# Shaping a nanobody against a Cyanovirin-N domain

A tryptophan sat on one strand of this binding site, its broad indole ring sharing the surface with a leucine, a phenylalanine, a histidine and a tyrosine. The target was a Cyanovirin-N domain-containing protein from Cordycipitaceae, and the binder was a nanobody of 122 residues. Every structure and binding effect described here came from computation, and none was measured.

Target sequence: MHFTTHLLAALAASAGAVSASAQCSNFLGSCSGMELRFLGDNGGEPWLHANGGCGDNNGGKSYGFFDLNSKFTNHNGNLAQSDEGGFGHSCRNIRYENGVLTAECGDNNGGTPTTSINLNEYICNINGQLECF

Starting nanobody: QVQLQESGGGSVQAGGSLTLSCAASGYTPGILNMGWFRQAPGKENEGVAAILLKFNFPTYADSVKGRFTISRDNAKDTVYLRMNSLKPEDTAIYYCASTTRSPSTGLNYQYWGQGTQVTVSS

Residues are numbered sequentially along each chain, without an antibody numbering scheme. In the starting model, the nanobody's CDR2 loop lay over the target's Leu39, Trp47, His49 and Phe65. Its framework met the stretch from Asn58 to Tyr63, and CDR3 reached Gln129. Each step made one or more replacements in the best design so far.

Step 1. P29D and L32K changed CDR1 of the binder, and Y109E changed CDR3. Pro29 and Leu32 had no stable contacts, while Tyr109 rested on the target's Gln129. Compared with the starting design, the trio produced roughly equivalent predicted binding and was not kept. None of the new charges found a steady partner. The binder shifted, trading a backbone hydrogen bond to the target's Lys61 for one to Tyr63, among other exchanges that may have cancelled out.

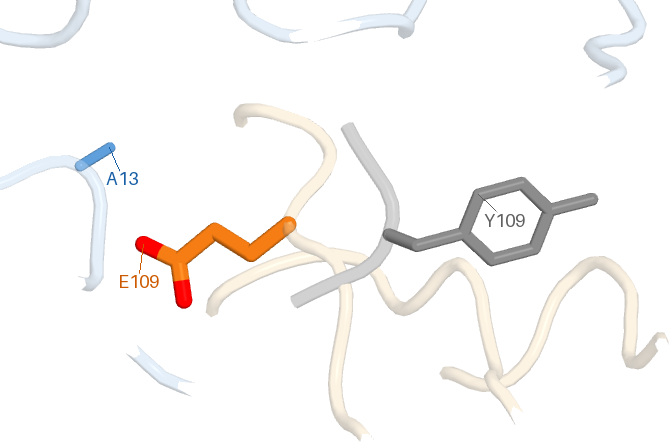
Y109E and the target's Ala13, with the old binder laid onto the new pose; in close-ups the old side chain is gray, the new one orange and target residues blue. Only one of the repeated predictions is pictured each time, with dashes for its possible hydrogen bonds; the discussion ignores those that don't recur across predictions.

Step 2. L107R replaced a CDR3 leucine that grazed the target's Gln129 and Glu131. The binder with this replacement was predicted to underperform the starting design, so it was dropped. It had no reliable docked position, leaving the cause unclear. A nearby glutamate was evidently not enough to make arginine pay off in this setting.

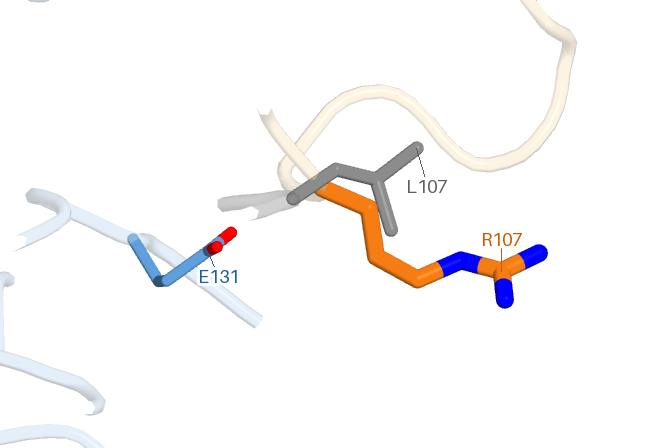
L107R beside the target's Glu131.

Step 3. N33Q lengthened a CDR1 side chain that lay against the target's Phe65. Judged against the starting design, it conferred improved predicted binding and became the best design so far. Gln33 only brushed the target's Tyr63, Gly64 and Phe65. The extra methylene may have brought its amide closer to that backbone, though such light contacts did not fully explain the gain.

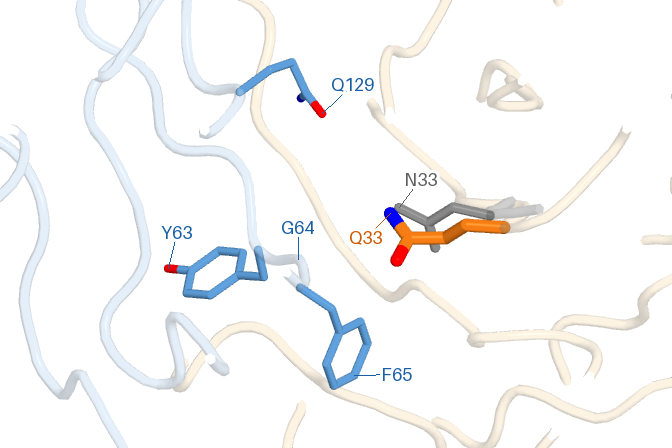
N33Q with the target's Tyr63, Gly64, Phe65 and Gln129.

Step 4. T99V, L107R and Q110R came together in CDR3. Thr99 and Gln110 had no lasting contacts, and Leu107 now just reached the target's Phe65. For modelled binding, the combination was beneficial, and all three were carried forward. In a shifted pose, Val99 packed against the target's Gln129, Arg107 formed a salt bridge with Glu131 and leaned on Phe133, and Arg110 hydrogen-bonded to Ser62. The binder's Gln33 and Asn108 also gained hydrogen bonds, to the Tyr63 backbone and to Glu131 respectively. No single replacement could take the credit, but the contrast with step 2 suggested that Arg107 needed the right neighbours.

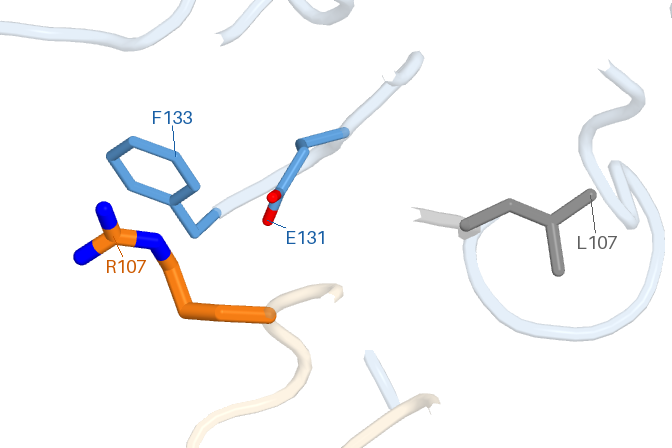
L107R with the target's Glu131 and Phe133, the old binder laid onto the new pose.

Step 5. L52S changed the CDR2 leucine lying on the target's Trp47 and Phe65, and R107F changed the arginine paired with Glu131. Compared with the best design so far, they produced much looser predicted binding and were discarded. No convincing complex emerged. Serine offers little surface to aromatic rings and phenylalanine cannot form a salt bridge, so either could have been responsible.

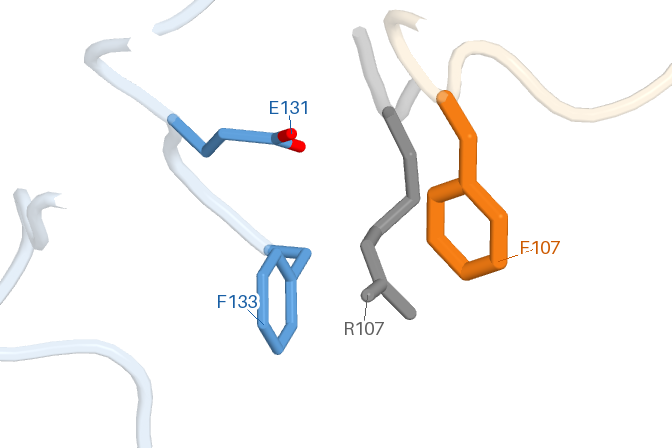
R107F with the target's Glu131 and Phe133, the variant laid onto the earlier design's pose.

Step 6. L52A, on its own, trimmed the same leucine on the target's Trp47 and Phe65. This binder was predicted to fall far short of the best design so far, and Leu52 stayed. Its placement was uncertain, but a methyl group probably could not fill the space against the two rings.

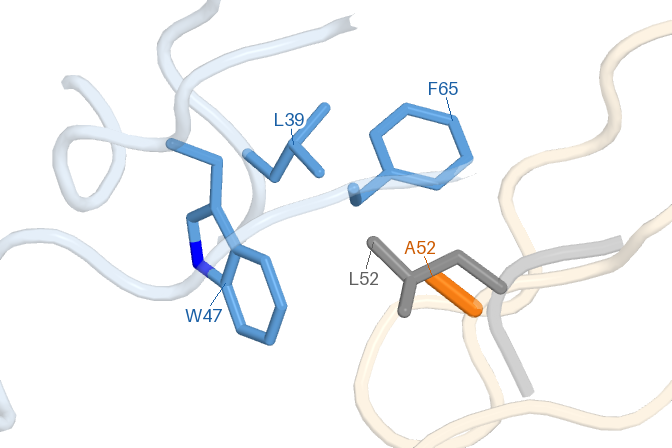
L52A with the target's Leu39, Trp47 and Phe65.

Step 7. L52Y put a larger, aromatic side chain where the leucine met the target's Trp47 and Phe65. Judged against the best design so far, it conferred sharply diminished predicted binding and was set aside. Again the model settled on no clear arrangement. With both alanine and tyrosine faring badly, the spot seemed to demand a particular size and shape.

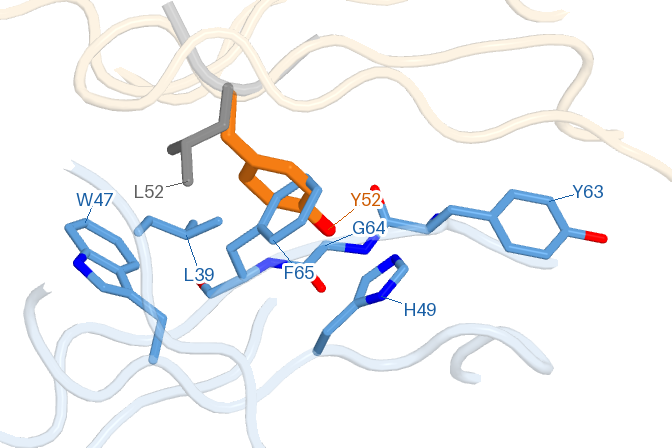
L52Y with the target's Leu39, Trp47, His49, Tyr63 and Phe65, the variant laid onto the earlier design's pose.

Step 8. L52V shortened that leucine, while N108Y replaced a CDR3 asparagine that touched the target's Glu131 and hydrogen-bonded to it through the backbone. For predicted binding, the pair was strongly detrimental and was not adopted. There was no dependable structure to inspect. Valine's shorter reach fitted the pattern at position 52, but the bulky Tyr108 could also have interfered.

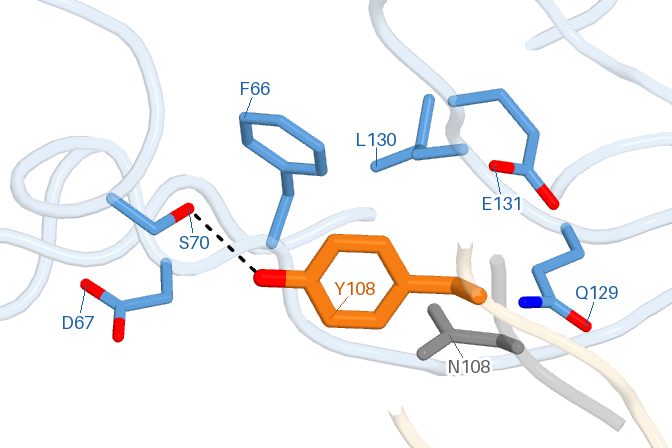
N108Y with the target's Phe66, Asp67, Ser70, Gln129, Leu130 and Glu131.

Step 9. R110S replaced the CDR3 arginine that hydrogen-bonded to the target's Ser62. Compared with the best design so far, it produced far looser computed binding, so the arginine remained. Ser110 held no steady contact, and the binder moved. Serine can form hydrogen bonds too, but it was probably too short to span this gap.

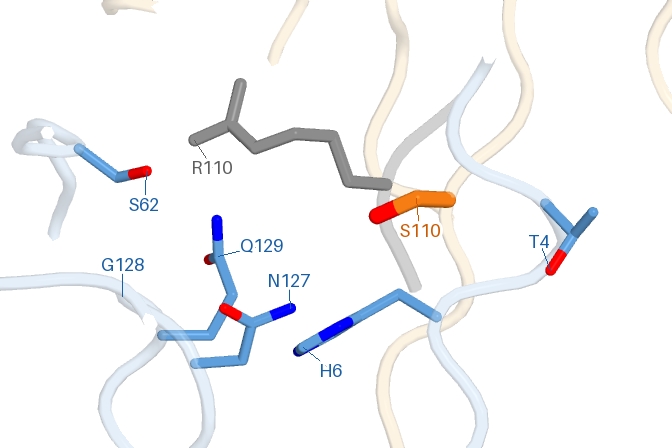
R110S with nearby target residues, including Ser62, Asn127, Gly128 and Gln129.

Step 10. F55L, R101G and R110K were made together. The binder's Phe55 covered the target's Leu39, Gly40 and Trp47, Arg101 sat near the like-charged Lys71, and Arg110 bonded to Ser62. The resulting binder was predicted to underperform the best design so far by a wide margin and was dropped. It could not be placed with confidence. Losing a flat ring, making CDR3 more flexible and giving up arginine's branched hydrogen-bonding tip were all possible causes.

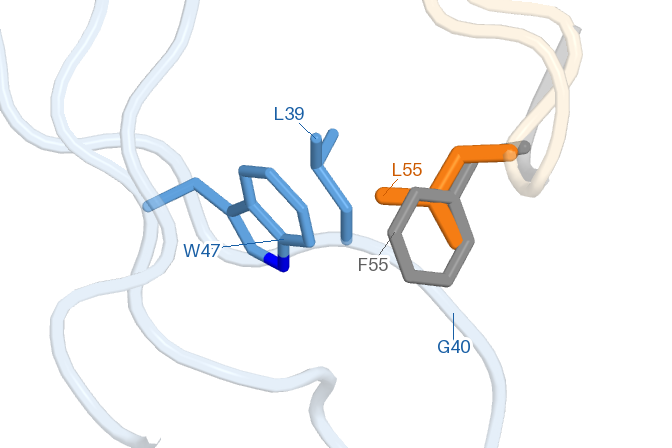
F55L with the target's Leu39, Gly40 and Trp47, the variant laid onto the earlier design's pose.

Step 11. T59L replaced a CDR2 threonine that hydrogen-bonded to the target's His49 and nestled against His49, Tyr63 and Phe65. Judged against the best design so far, it conferred greatly diminished predicted binding and was not kept. Leu59 still touched Tyr63 and Phe65 but lost His49, and the binder's Gln33 lost its bond to the Tyr63 backbone. Even among aromatic rings, a small side chain with a hydroxyl apparently fitted better than a larger, greasy one.

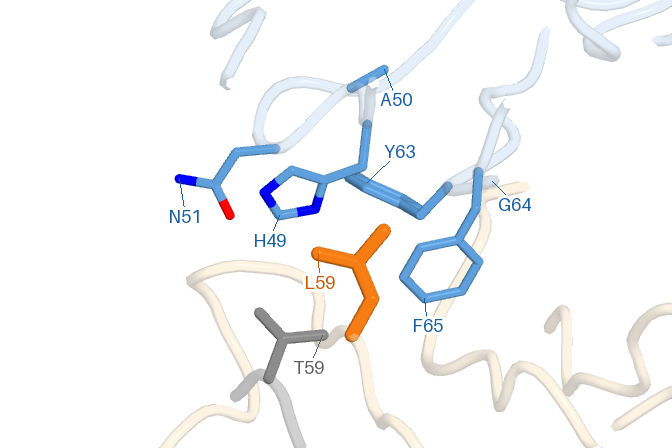
T59L with the target's His49, Ala50, Asn51, Tyr63, Gly64 and Phe65.

Step 12. T59L returned alongside R107N, changing the binder's partners for the target's His49 and Glu131 at once. For expected binding, this was highly detrimental, and both were discarded. No trustworthy docking was found. T59L had been costly alone, so the effect of exchanging a salt bridge for a short, neutral asparagine could not be separated out.

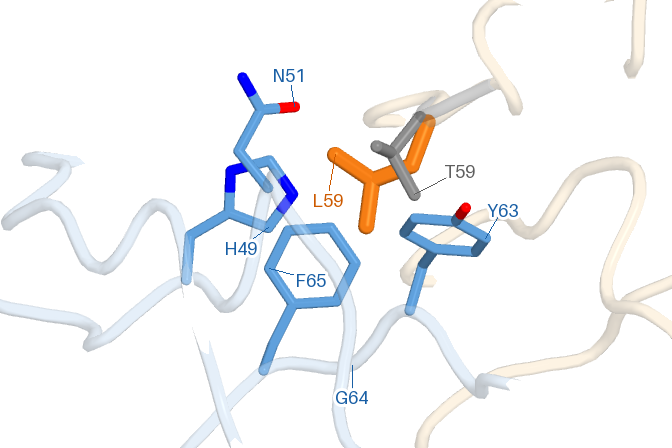
T59L with the target's His49, Asn51, Tyr63, Gly64 and Phe65, the variant laid onto the earlier design's pose.

Step 13. F55Y added a hydroxyl to the CDR2 ring that covered the target's Leu39, Gly40 and Trp47. Compared with the best design so far, it produced much tighter predicted binding and took its place. Tyr55 packed against the same three residues, so the contacts did not account for the size of the gain. One possibility was that tyrosine preserved the flat packing surface while presenting a more polar edge to water.

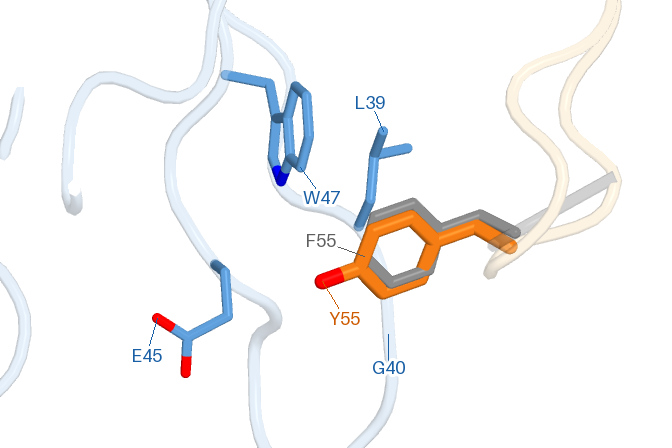
F55Y with the target's Leu39, Gly40, Glu45 and Trp47.

Step 14. N56G in CDR2 and R101Y in CDR3 replaced two residues that had no stable target contacts in the current model. The binder with both was predicted to outbind the best design so far, and both were kept. Gly56 made no steady contact, while Tyr101 packed against the target's Lys71. The binder's Gly106 gained a backbone hydrogen bond to Lys71, Gln33 bonded to the Phe65 backbone, and the salt bridge from Arg107 to Glu131 reappeared. An uncharged ring plausibly suited the lysine better than another positive charge, though glycine may also have helped CDR2 settle.

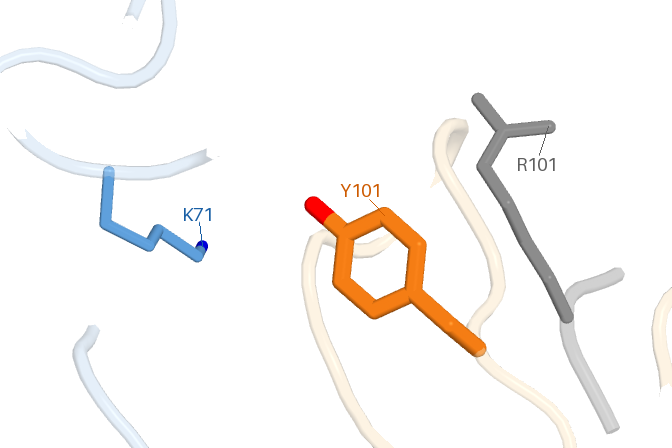
R101Y beside the target's Lys71.

Step 15. Q33T, Y55R and V99L altered all three binding loops. Gln33 had bonded to the backbone of the target's Tyr63 and Phe65, Tyr55 had covered Leu39, Gly40 and Trp47, and Val99 had rested on Gln129. Judged against the best design so far, the set conferred far weaker predicted binding and was left behind. The complex was too uncertain to read. Threonine's short reach, a charge on a hydrophobic patch or leucine's added bulk could each have contributed.

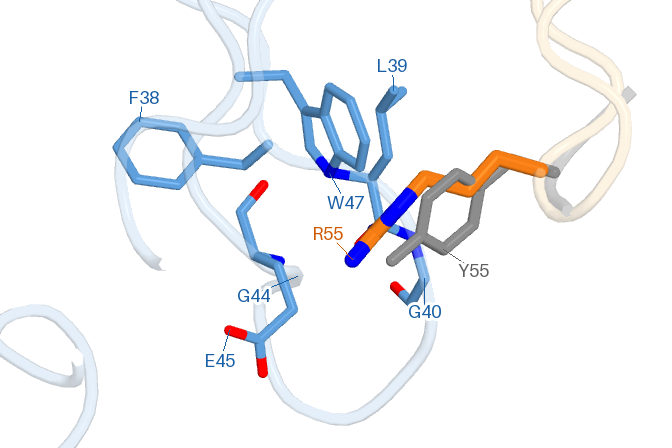
Y55R with the target's Phe38, Leu39, Gly40, Gly44, Glu45 and Trp47, the variant laid onto the earlier design's pose.

The best design overall came from step 14 and carried N33Q, F55Y, N56G, T99V, R101Y, L107R and Q110R. It was predicted to bind far better than the starting nanobody, with a confidently modelled interface.

Final nanobody: QVQLQESGGGSVQAGGSLTLSCAASGYTPGILQMGWFRQAPGKENEGVAAILLKYGFPTYADSVKGRFTISRDNAKDTVYLRMNSLKPEDTAIYYCASVTYSPSTGRNYRYWGQGTQVTVSS

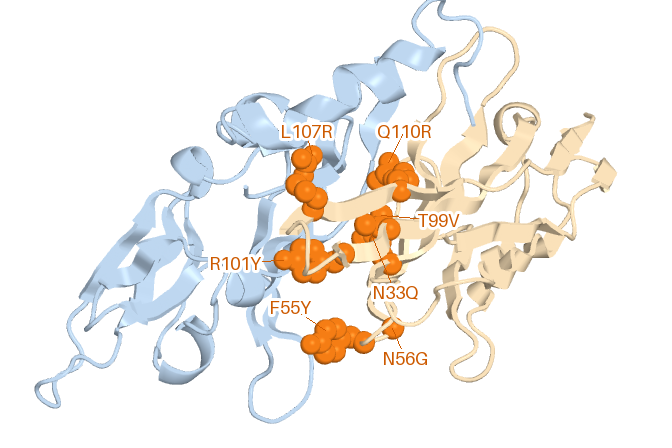
The whole final complex, with the target pale blue, the binder pale orange and the side chains that differ from the start as orange spheres.

The predictions favored a closely fitted CDR2 on the target's aromatic patch. That meant leucine at binder position 52 against Trp47 and Phe65, tyrosine at 55 over Leu39, Gly40 and Trp47, and threonine at 59 bonding to His49. The binder's Phe57 and its framework contacts added support, but were never varied.

Around that patch, the predictions favored long polar side chains: glutamine at binder position 33 for the backbone of Tyr63 and Phe65, and arginine at 110 for Ser62 and Gln129. Val99 against the target's Gln129, Tyr101 against Lys71 and Arg107 against Glu131 also belonged to the preferred design, although each arrived with other replacements, and Arg107 alone had hurt the starting binder. The clearest things to avoid, by these predictions, were shrinking or enlarging Leu52, trading Thr59 for a larger nonpolar residue, and cutting Arg110 short.